Reshaping a nanobody against a Thermodesulfobium acylphosphatase

Our target was an acylphosphatase from Thermodesulfobium, a member of a family of small enzymes that hydrolyse acyl phosphates. The site was a face of β-sheet and its neighbouring loops, including an acidic stretch near the C-terminus. The binder was a nanobody of 121 residues.

The target sequence: MTLYAKVIGKVQGVYFRAFTQKIARELDLRGTVRNLSDGSVEVVAVGEEEKINKLIKELKKGSPGSKVIDIEIKKDKHDLDFEDFKIVY

The starting nanobody: EVQLVESGGGLVQAGGSLRLSCAASGRTSRIQAMGWFRQAPGKERTFVARIYVPVGYTYYADSVKGRFTISRDNAKNTVYLQMNSLKPEDTAIYYCAALRPDGNIDDYDYWGQGTQVTVSS

Predicted starting complex, target first:
Amino acid sequence: MTLYAKVIGKVQGVYFRAFTQKIARELDLRGTVRNLSDGSVEVVAVGEEEKINKLIKELKKGSPGSKVIDIEIKKDKHDLDFEDFKIVY
Amino acid sequence: EVQLVESGGGLVQAGGSLRLSCAASGRTSRIQAMGWFRQAPGKERTFVARIYVPVGYTYYADSVKGRFTISRDNAKNTVYLQMNSLKPEDTAIYYCAALRPDGNIDDYDYWGQGTQVTVSS
């Protein structure tokens, strides 16, 4: 399963990407996390649906300094070919 | 390797519509997103729109939001840009681009050769 999530709020400059990478790796998810120019954070995750749903719960909580206002979510049954979970630009 | 081929450019009157196509071939299983950029004469290339694979999430520059629609035919690895309500300031070379999973959002990994769009007043 592939997740796309756009996290909206006070989510840049608050260690949100590092927070996301740590959790995704603990859940055995592959993918990427990046800051977007509009101030949001983009998360792409590939793995088991149960683990993806747990990641979504953690993204809603956010990192200690963050304030998550909204998350735009799309899912697809197909997997992308990711090797790890990386912070990217 | 991924190859991108644009088509559908041309001359159109202001207020008109045009549909661009971009066919992807080669190792397309590692494409995270496909999108469109444009470059007006004497200006830097700027983002227009992108669509994420396979989920279909779309993203638009503010200048085209509500007028342009990006879509994808998954079976053909082809992306389309439907451009409505065209304005002279939309005149540019339009480039198709593809982003790998580990790619940089500001510097896509694969680029087409571009297709000219000219909007006359």

Nothing was measured in the lab: every structure and every outcome came from computational prediction. Residues are numbered sequentially along each chain, without an antibody numbering scheme.

At the start, the nanobody's CDR1 reached the target's T32, R34 and D81. CDR2 lay across the sheet around the target's Y4, and CDR3 met the target's R34, F82 and Y89. This design was the first running best. A script chose the changes, all in the nanobody, and each step was built on the running best and compared with it.

Step 1. We began with Q32W in CDR1, where the glutamine formed hydrogen bonds with the target's T32 and R34. The change was predicted to impair binding, and we kept the starting design. The variant had no reliable placement on the target, so its contacts could not be read. A rigid, bulky indole was probably a poor substitute for a flexible amide among these polar partners.

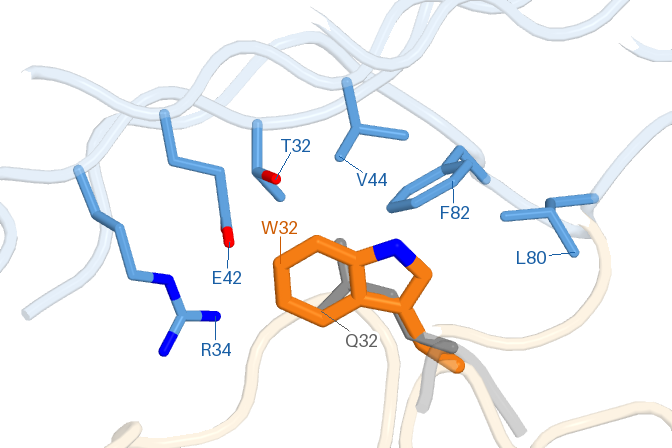
Q32W near the target's T32, R34 and E42, with the old side chain in gray, the new one in orange and target residues in blue. These views use one predicted model apiece and draw its polar contacts as dashes; a bond that most other predictions lack is treated as absent in the text.

Step 2. Next came Q32P/Y52A/G56R/Y57F. Besides Q32, this involved three CDR2 residues: Y52 lay against the target's Y4 and hydrogen-bonded to E42, G56 grazed K74, and Y57 rested on Y4, E72 and K74, with a hydrogen bond to E72. Predicted binding was greatly reduced, and the set was dropped. No trustworthy complex emerged. Removing so many hydrogen-bonding groups at once may have been costly, but no single change could be blamed.

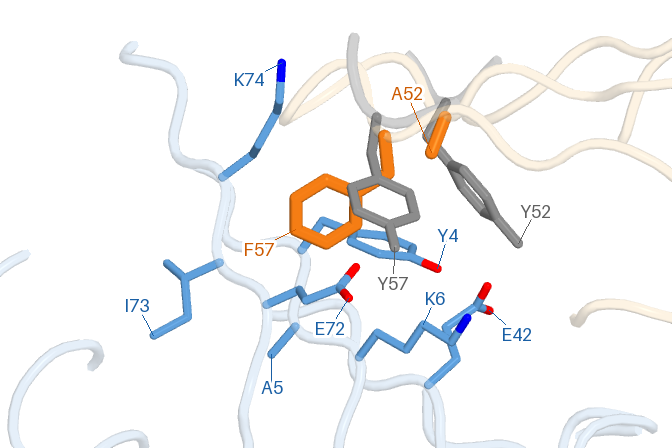
Y57F and Y52A, with the variant laid onto the earlier pose, near the target's Y4, E42, E72 and K74.

Step 3. V55L lengthened a CDR2 side chain that nestled among the target's T2, Y4, K74 and K75. This was predicted to impair binding, so valine stayed. The model could not settle on a pose. Both residues are hydrophobic, which suggested a problem of shape in this particular arrangement of the loop.

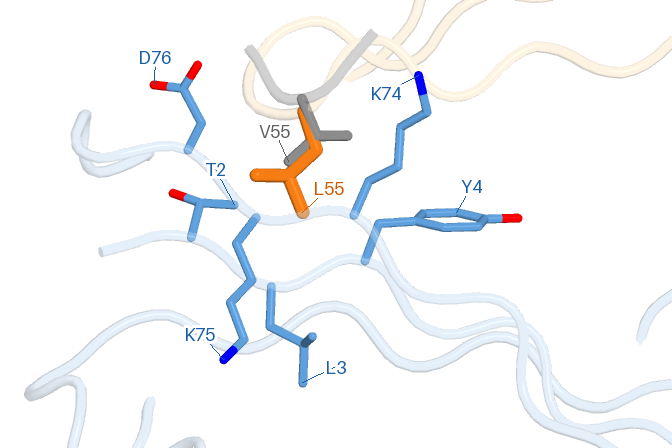
V55L, with the variant laid onto the earlier pose, near the target's T2, Y4, K74 and K75.

Step 4. Y57W replaced the tyrosine that lay over the target's Y4 and K74 and hydrogen-bonded to E72. Predicted binding was reduced, and the running best stood. The docking was again uncertain. Tryptophan has a larger ring system and no hydroxyl, so it may have been unable to take over the tyrosine's place beside E72.

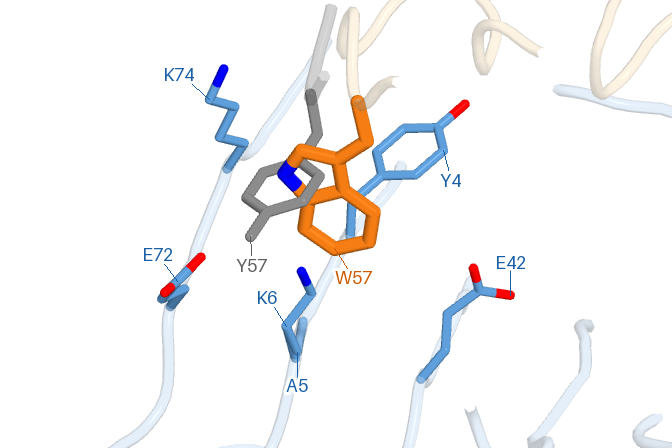
Y57W near the target's Y4, E42, E72 and K74.

Step 5. P54G removed a CDR2 proline whose ring touched the target's T2, D76, H78 and L80. On its own, the change was predicted to impair binding and was set aside. There was no dependable pose to inspect. Glycine offers no side chain for packing and loosens the backbone, and either could have mattered with the rest of the loop unchanged.

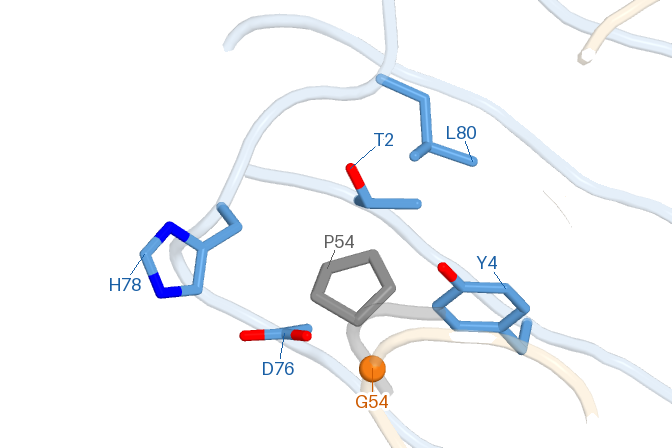
P54G near the target's T2, D76, H78 and L80.

Step 6. V55M put a long, flexible side chain in place of the valine beside the target's T2, Y4, K74 and K75. Predicted binding was sharply reduced, and we retained valine. The variant found no convincing placement. As with leucine, the extra reach may not have suited the space available in the starting pose.

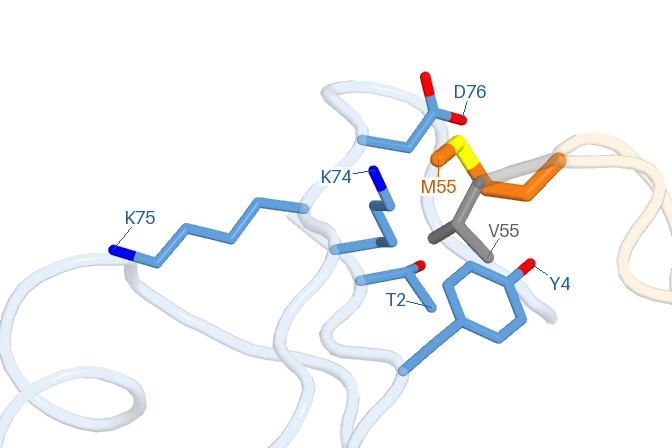
V55M near the target's T2, Y4, K74 and K75.

Step 7. In CDR3 we tried G103H, at a glycine whose backbone hydrogen-bonded to the target's R34. Histidine was predicted to impair binding, so glycine remained. The resulting complex was too uncertain to interpret. Glycine can adopt backbone angles that other residues resist, and the loop may have relied on that freedom.

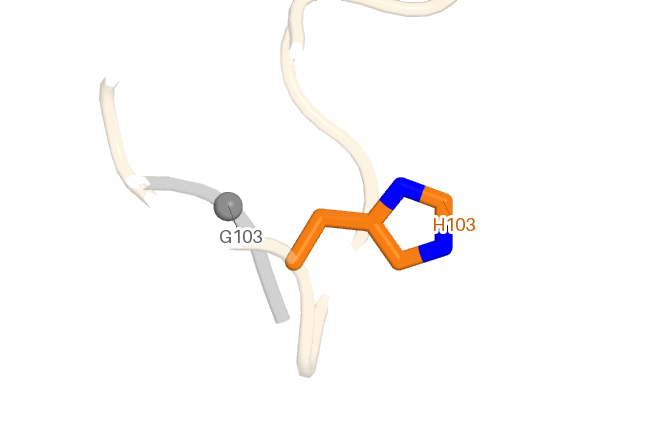
G103H, with no target residue close enough to be drawn.

Step 8. V55I added one methylene group to the valine that sat against the target's T2, Y4, K74 and K75. Predicted binding was greatly reduced, and the starting design remained the running best. No credible pose was found. All three larger hydrophobic residues had now lost to valine as single changes, hinting at a tight fit in the starting pose, though the contacts did not explain why so small an addition cost so much.

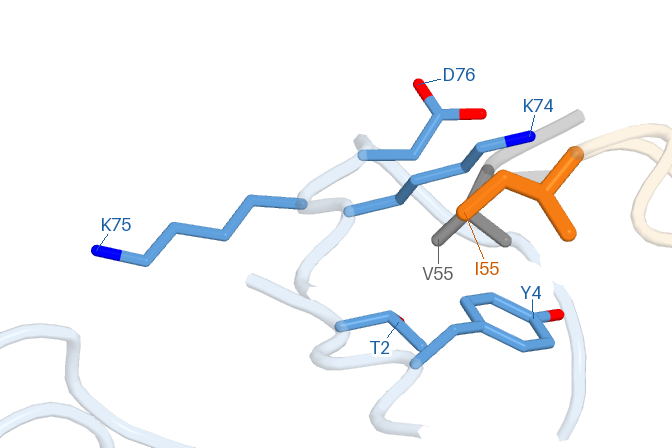
V55I near the target's T2, Y4, K74 and K75.

Step 9. Q32R/P54G/V55L/Y57W combined a change at the glutamine bonded to the target's T32 and R34 with three changes in CDR2, whose old residues covered the patch around Y4, K74 and L80. The combination was predicted to improve binding and became the running best. The nanobody had shifted on the target. Its R32 formed a salt bridge with E42 and leaned on Y4, while the backbone of G54 hydrogen-bonded to K74. L55 lay against the target's Y4 and A5, and W57 against K6, L36 and E42. Elsewhere, the nanobody's S29 gained backbone and side-chain hydrogen bonds with D81, as R30 lost its salt bridge there. Y52 left the target's Y4 and E42 and hydrogen-bonded to R34.

Here was a lesson in context: each of the three CDR2 changes had reduced predicted binding alone, yet in the shifted pose they met different partners. The new salt bridge may have helped anchor that pose, but Q32R was never tested alone, so the credit belonged to the set.

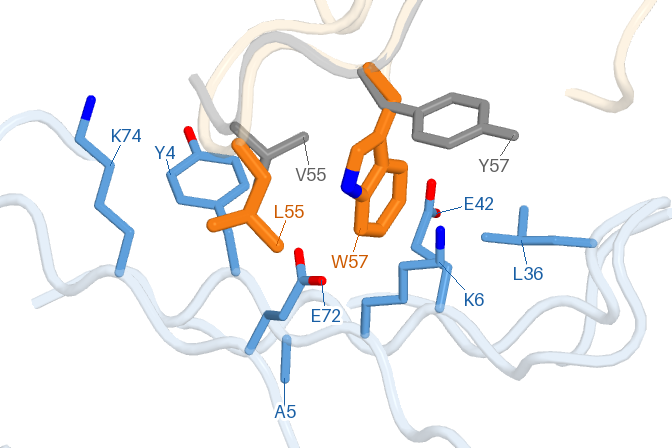
V55L and Y57W, with the old binder laid onto the new pose, near the target's Y4, A5, K6, L36 and E42.

Step 10. We then tried R32K/Y52R/Y59N/P101N. The nanobody's R32 paired with the target's E42, Y52 bonded to R34, Y59 brushed L36 and S37, and P101 in CDR3 sat against L80, D81 and F82. This set was predicted to impair binding severely and was discarded. It gave no reliable complex. An arginine at 52 might have been repelled by the target's R34, and asparagine might have suited the L80 and F82 patch poorly, but these effects could not be separated.

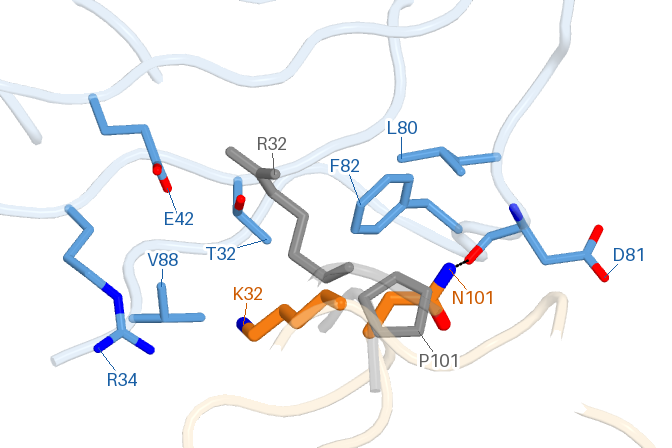
P101N and R32K near the target's R34, E42, L80, D81 and F82.

Step 11. Another group followed, I31T/Y59F/P101L/D102E. The nanobody's I31 and Y59 had only glancing contacts, with the target's L80 and with L36 and S37 respectively. P101 rested on L80, D81 and F82, and D102 touched F82 and formed a salt bridge with K86. Predicted binding was strongly reduced, leaving the running best in place. The placement was uncertain. Enlarging two neighbouring CDR3 residues may have disturbed their fit around F82, although the other changes could also have contributed.

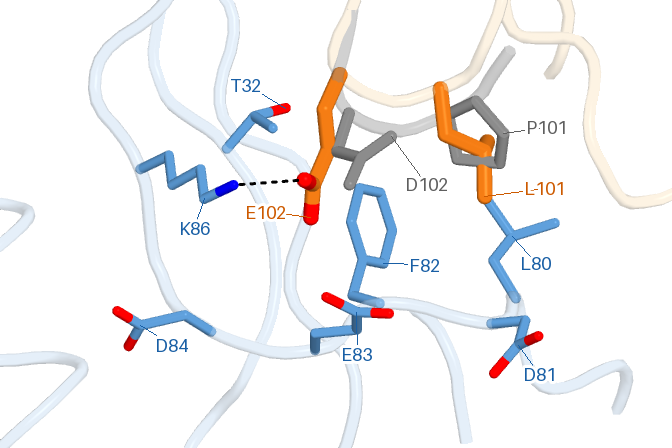
D102E and P101L near the target's L80, D81, F82 and K86.

Step 12. M34I changed a CDR1 methionine that had no persistent contact with the target. It was predicted to improve binding, and we carried it forward. Isoleucine made no lasting contact either, so the interface did not explain the gain. This position usually faces the nanobody's core, where a stiffer, branched side chain might have steadied the loops.

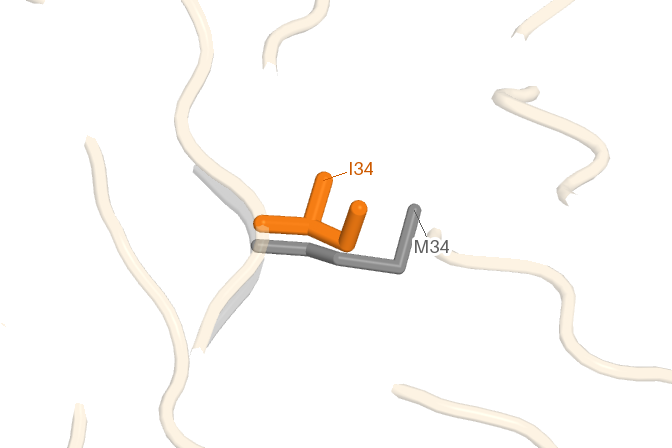
M34I, with no target residue close enough to be drawn.

Step 13. P101Y placed an aromatic ring where proline had met the target's L80, D81 and F82. Predicted binding was reduced, and proline was kept. Tyrosine reached the target's Y4 and V44 as well as L80 and F82, and its backbone hydrogen-bonded to R34. But the pose shifted: the nanobody's R32 and I105 came against the target's R34, R32 left Y4, and S29 lost its hydrogen bonds with D81. The large ring apparently gained local packing at the expense of the hold CDR1 had on the acidic loop.

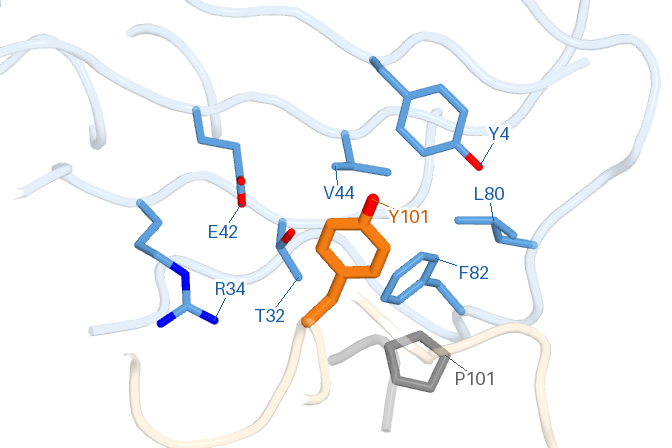
P101Y near the target's Y4, R34, V44, L80 and F82.

Step 14. L55T shortened the leucine that by now spanned the target's Y4, A5 and K6. The change was predicted to impair binding greatly, so leucine stayed. Threonine reached only Y4. In CDR3, N104 gained contact with the target's Y89, while P101 lost contact with D81. A short, polar side chain probably left this part of the sheet poorly covered. The position that had favored valine in the starting pose seemed to need leucine's reach in the shifted one.

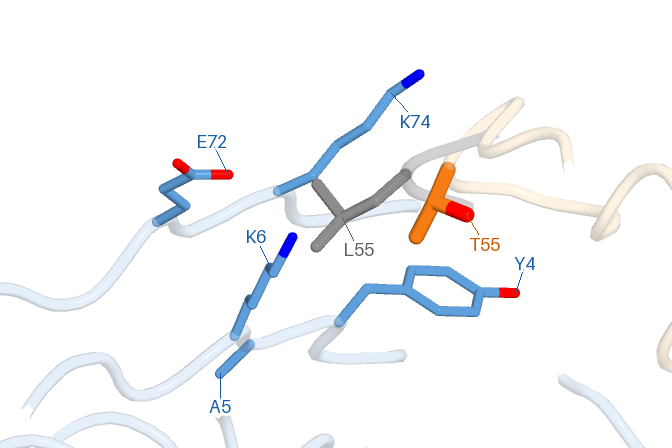
L55T near the target's Y4, A5 and K6.

Step 15. W57F trimmed the aromatic side chain then resting on the target's K6 and L36. Predicted binding was greatly improved, and this became the running best. Phenylalanine kept those contacts and also lay against E42. The gain came despite the nanobody's R32 losing contact with Y4 and Y52 losing its hydrogen bond to R34. The smaller ring probably fitted better between the target's leucine and the aliphatic parts of its lysine and glutamate. Phenylalanine had also appeared here in step 2, but in the starting design and alongside three other changes.

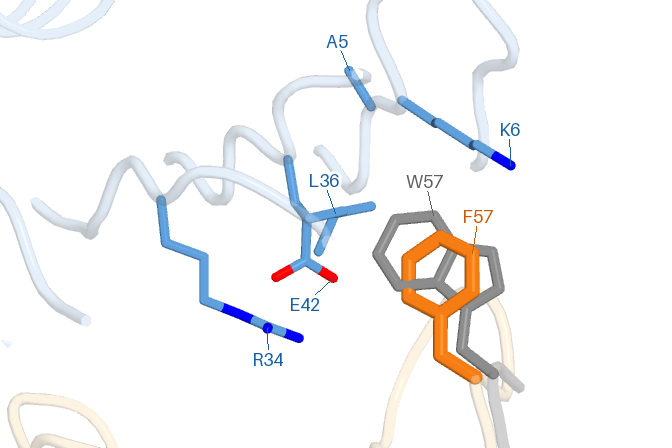
W57F near the target's K6, L36 and E42.

Step 16. S29Y replaced a CDR1 serine that touched the target's L80 and hydrogen-bonded to D81 through both backbone and side chain. Tyrosine was predicted to impair binding severely and was not adopted. Only its backbone bond to D81 survived. The nanobody's R27 also lost a salt bridge with D81, and P101 lost contact with L80. A hydroxyl close to the backbone seemed to suit this spot, whereas tyrosine held its hydroxyl too far out and probably crowded the loop.

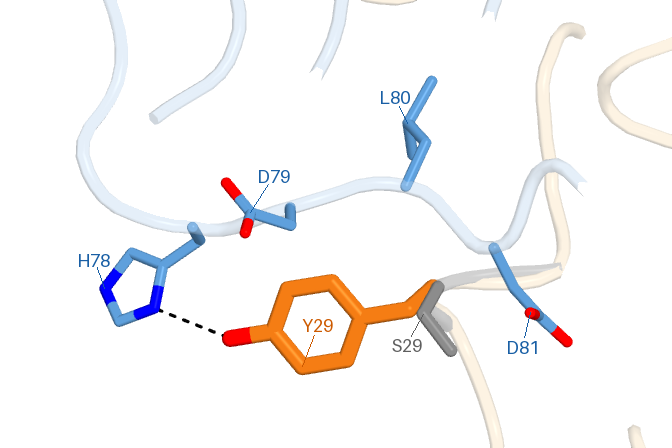
S29Y near the target's H78, D79, L80 and D81.

The overall best was the design from step 15, carrying Q32R/M34I/P54G/V55L/Y57F relative to the start. Its predicted binding was greatly improved over the starting nanobody, and its interface was modelled with confidence.

The final sequence: EVQLVESGGGLVQAGGSLRLSCAASGRTSRIRAIGWFRQAPGKERTFVARIYVGLGFTYYADSVKGRFTISRDNAKNTVYLQMNSLKPEDTAIYYCAALRPDGNIDDYDYWGQGTQVTVSS

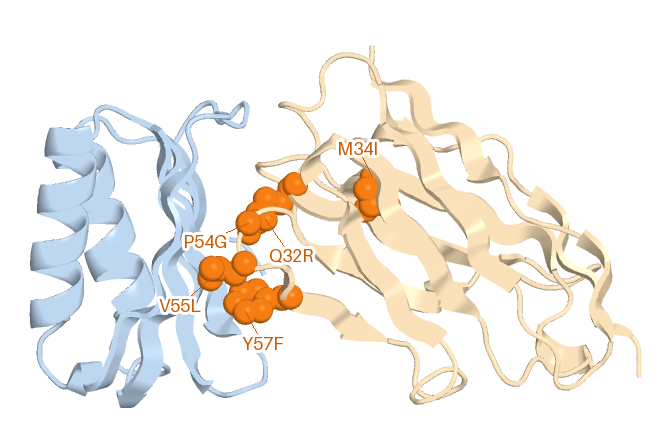
The whole final complex, with the target in pale blue, the nanobody in pale orange and the side chains that differ from the start as orange spheres.

So what did this target want from a binder? On the sheet, the predictions favored hydrophobic side chains of the proper size: leucine at binder position 55 over the target's Y4, A5 and K6, and phenylalanine at 57 against K6, L36 and E42. These worked in a pose that also had the binder's G54 bonding to K74 through its backbone, Y52 resting on R34, and R32 pairing with E42, despite the nearby positive charge of the target's R34. Away from the interface, isoleucine was favored at binder position 34.

At the acidic loop, the predictions favored a small hydrogen-bonding residue at binder position 29 for the target's D81, supported by the binder's R27 and R30, and a compact proline at 101 against L80, D81 and F82. The rest of CDR3 completed the modelled interface, with D102 against the target's F82 and K86 and bonded to the backbone of E83, and with N104 and I105 bonded to the backbone of Y89.

The predictions argued against tyrosine at binder positions 29 and 101 and, in the final pose, against a short polar residue at 55 or the bulk of tryptophan at 57. In the starting design, they also disfavored tryptophan at 32 and histidine at 103. Above all, each preference belonged to a pose: changes that reduced predicted binding one at a time could still be part of a combination that improved it.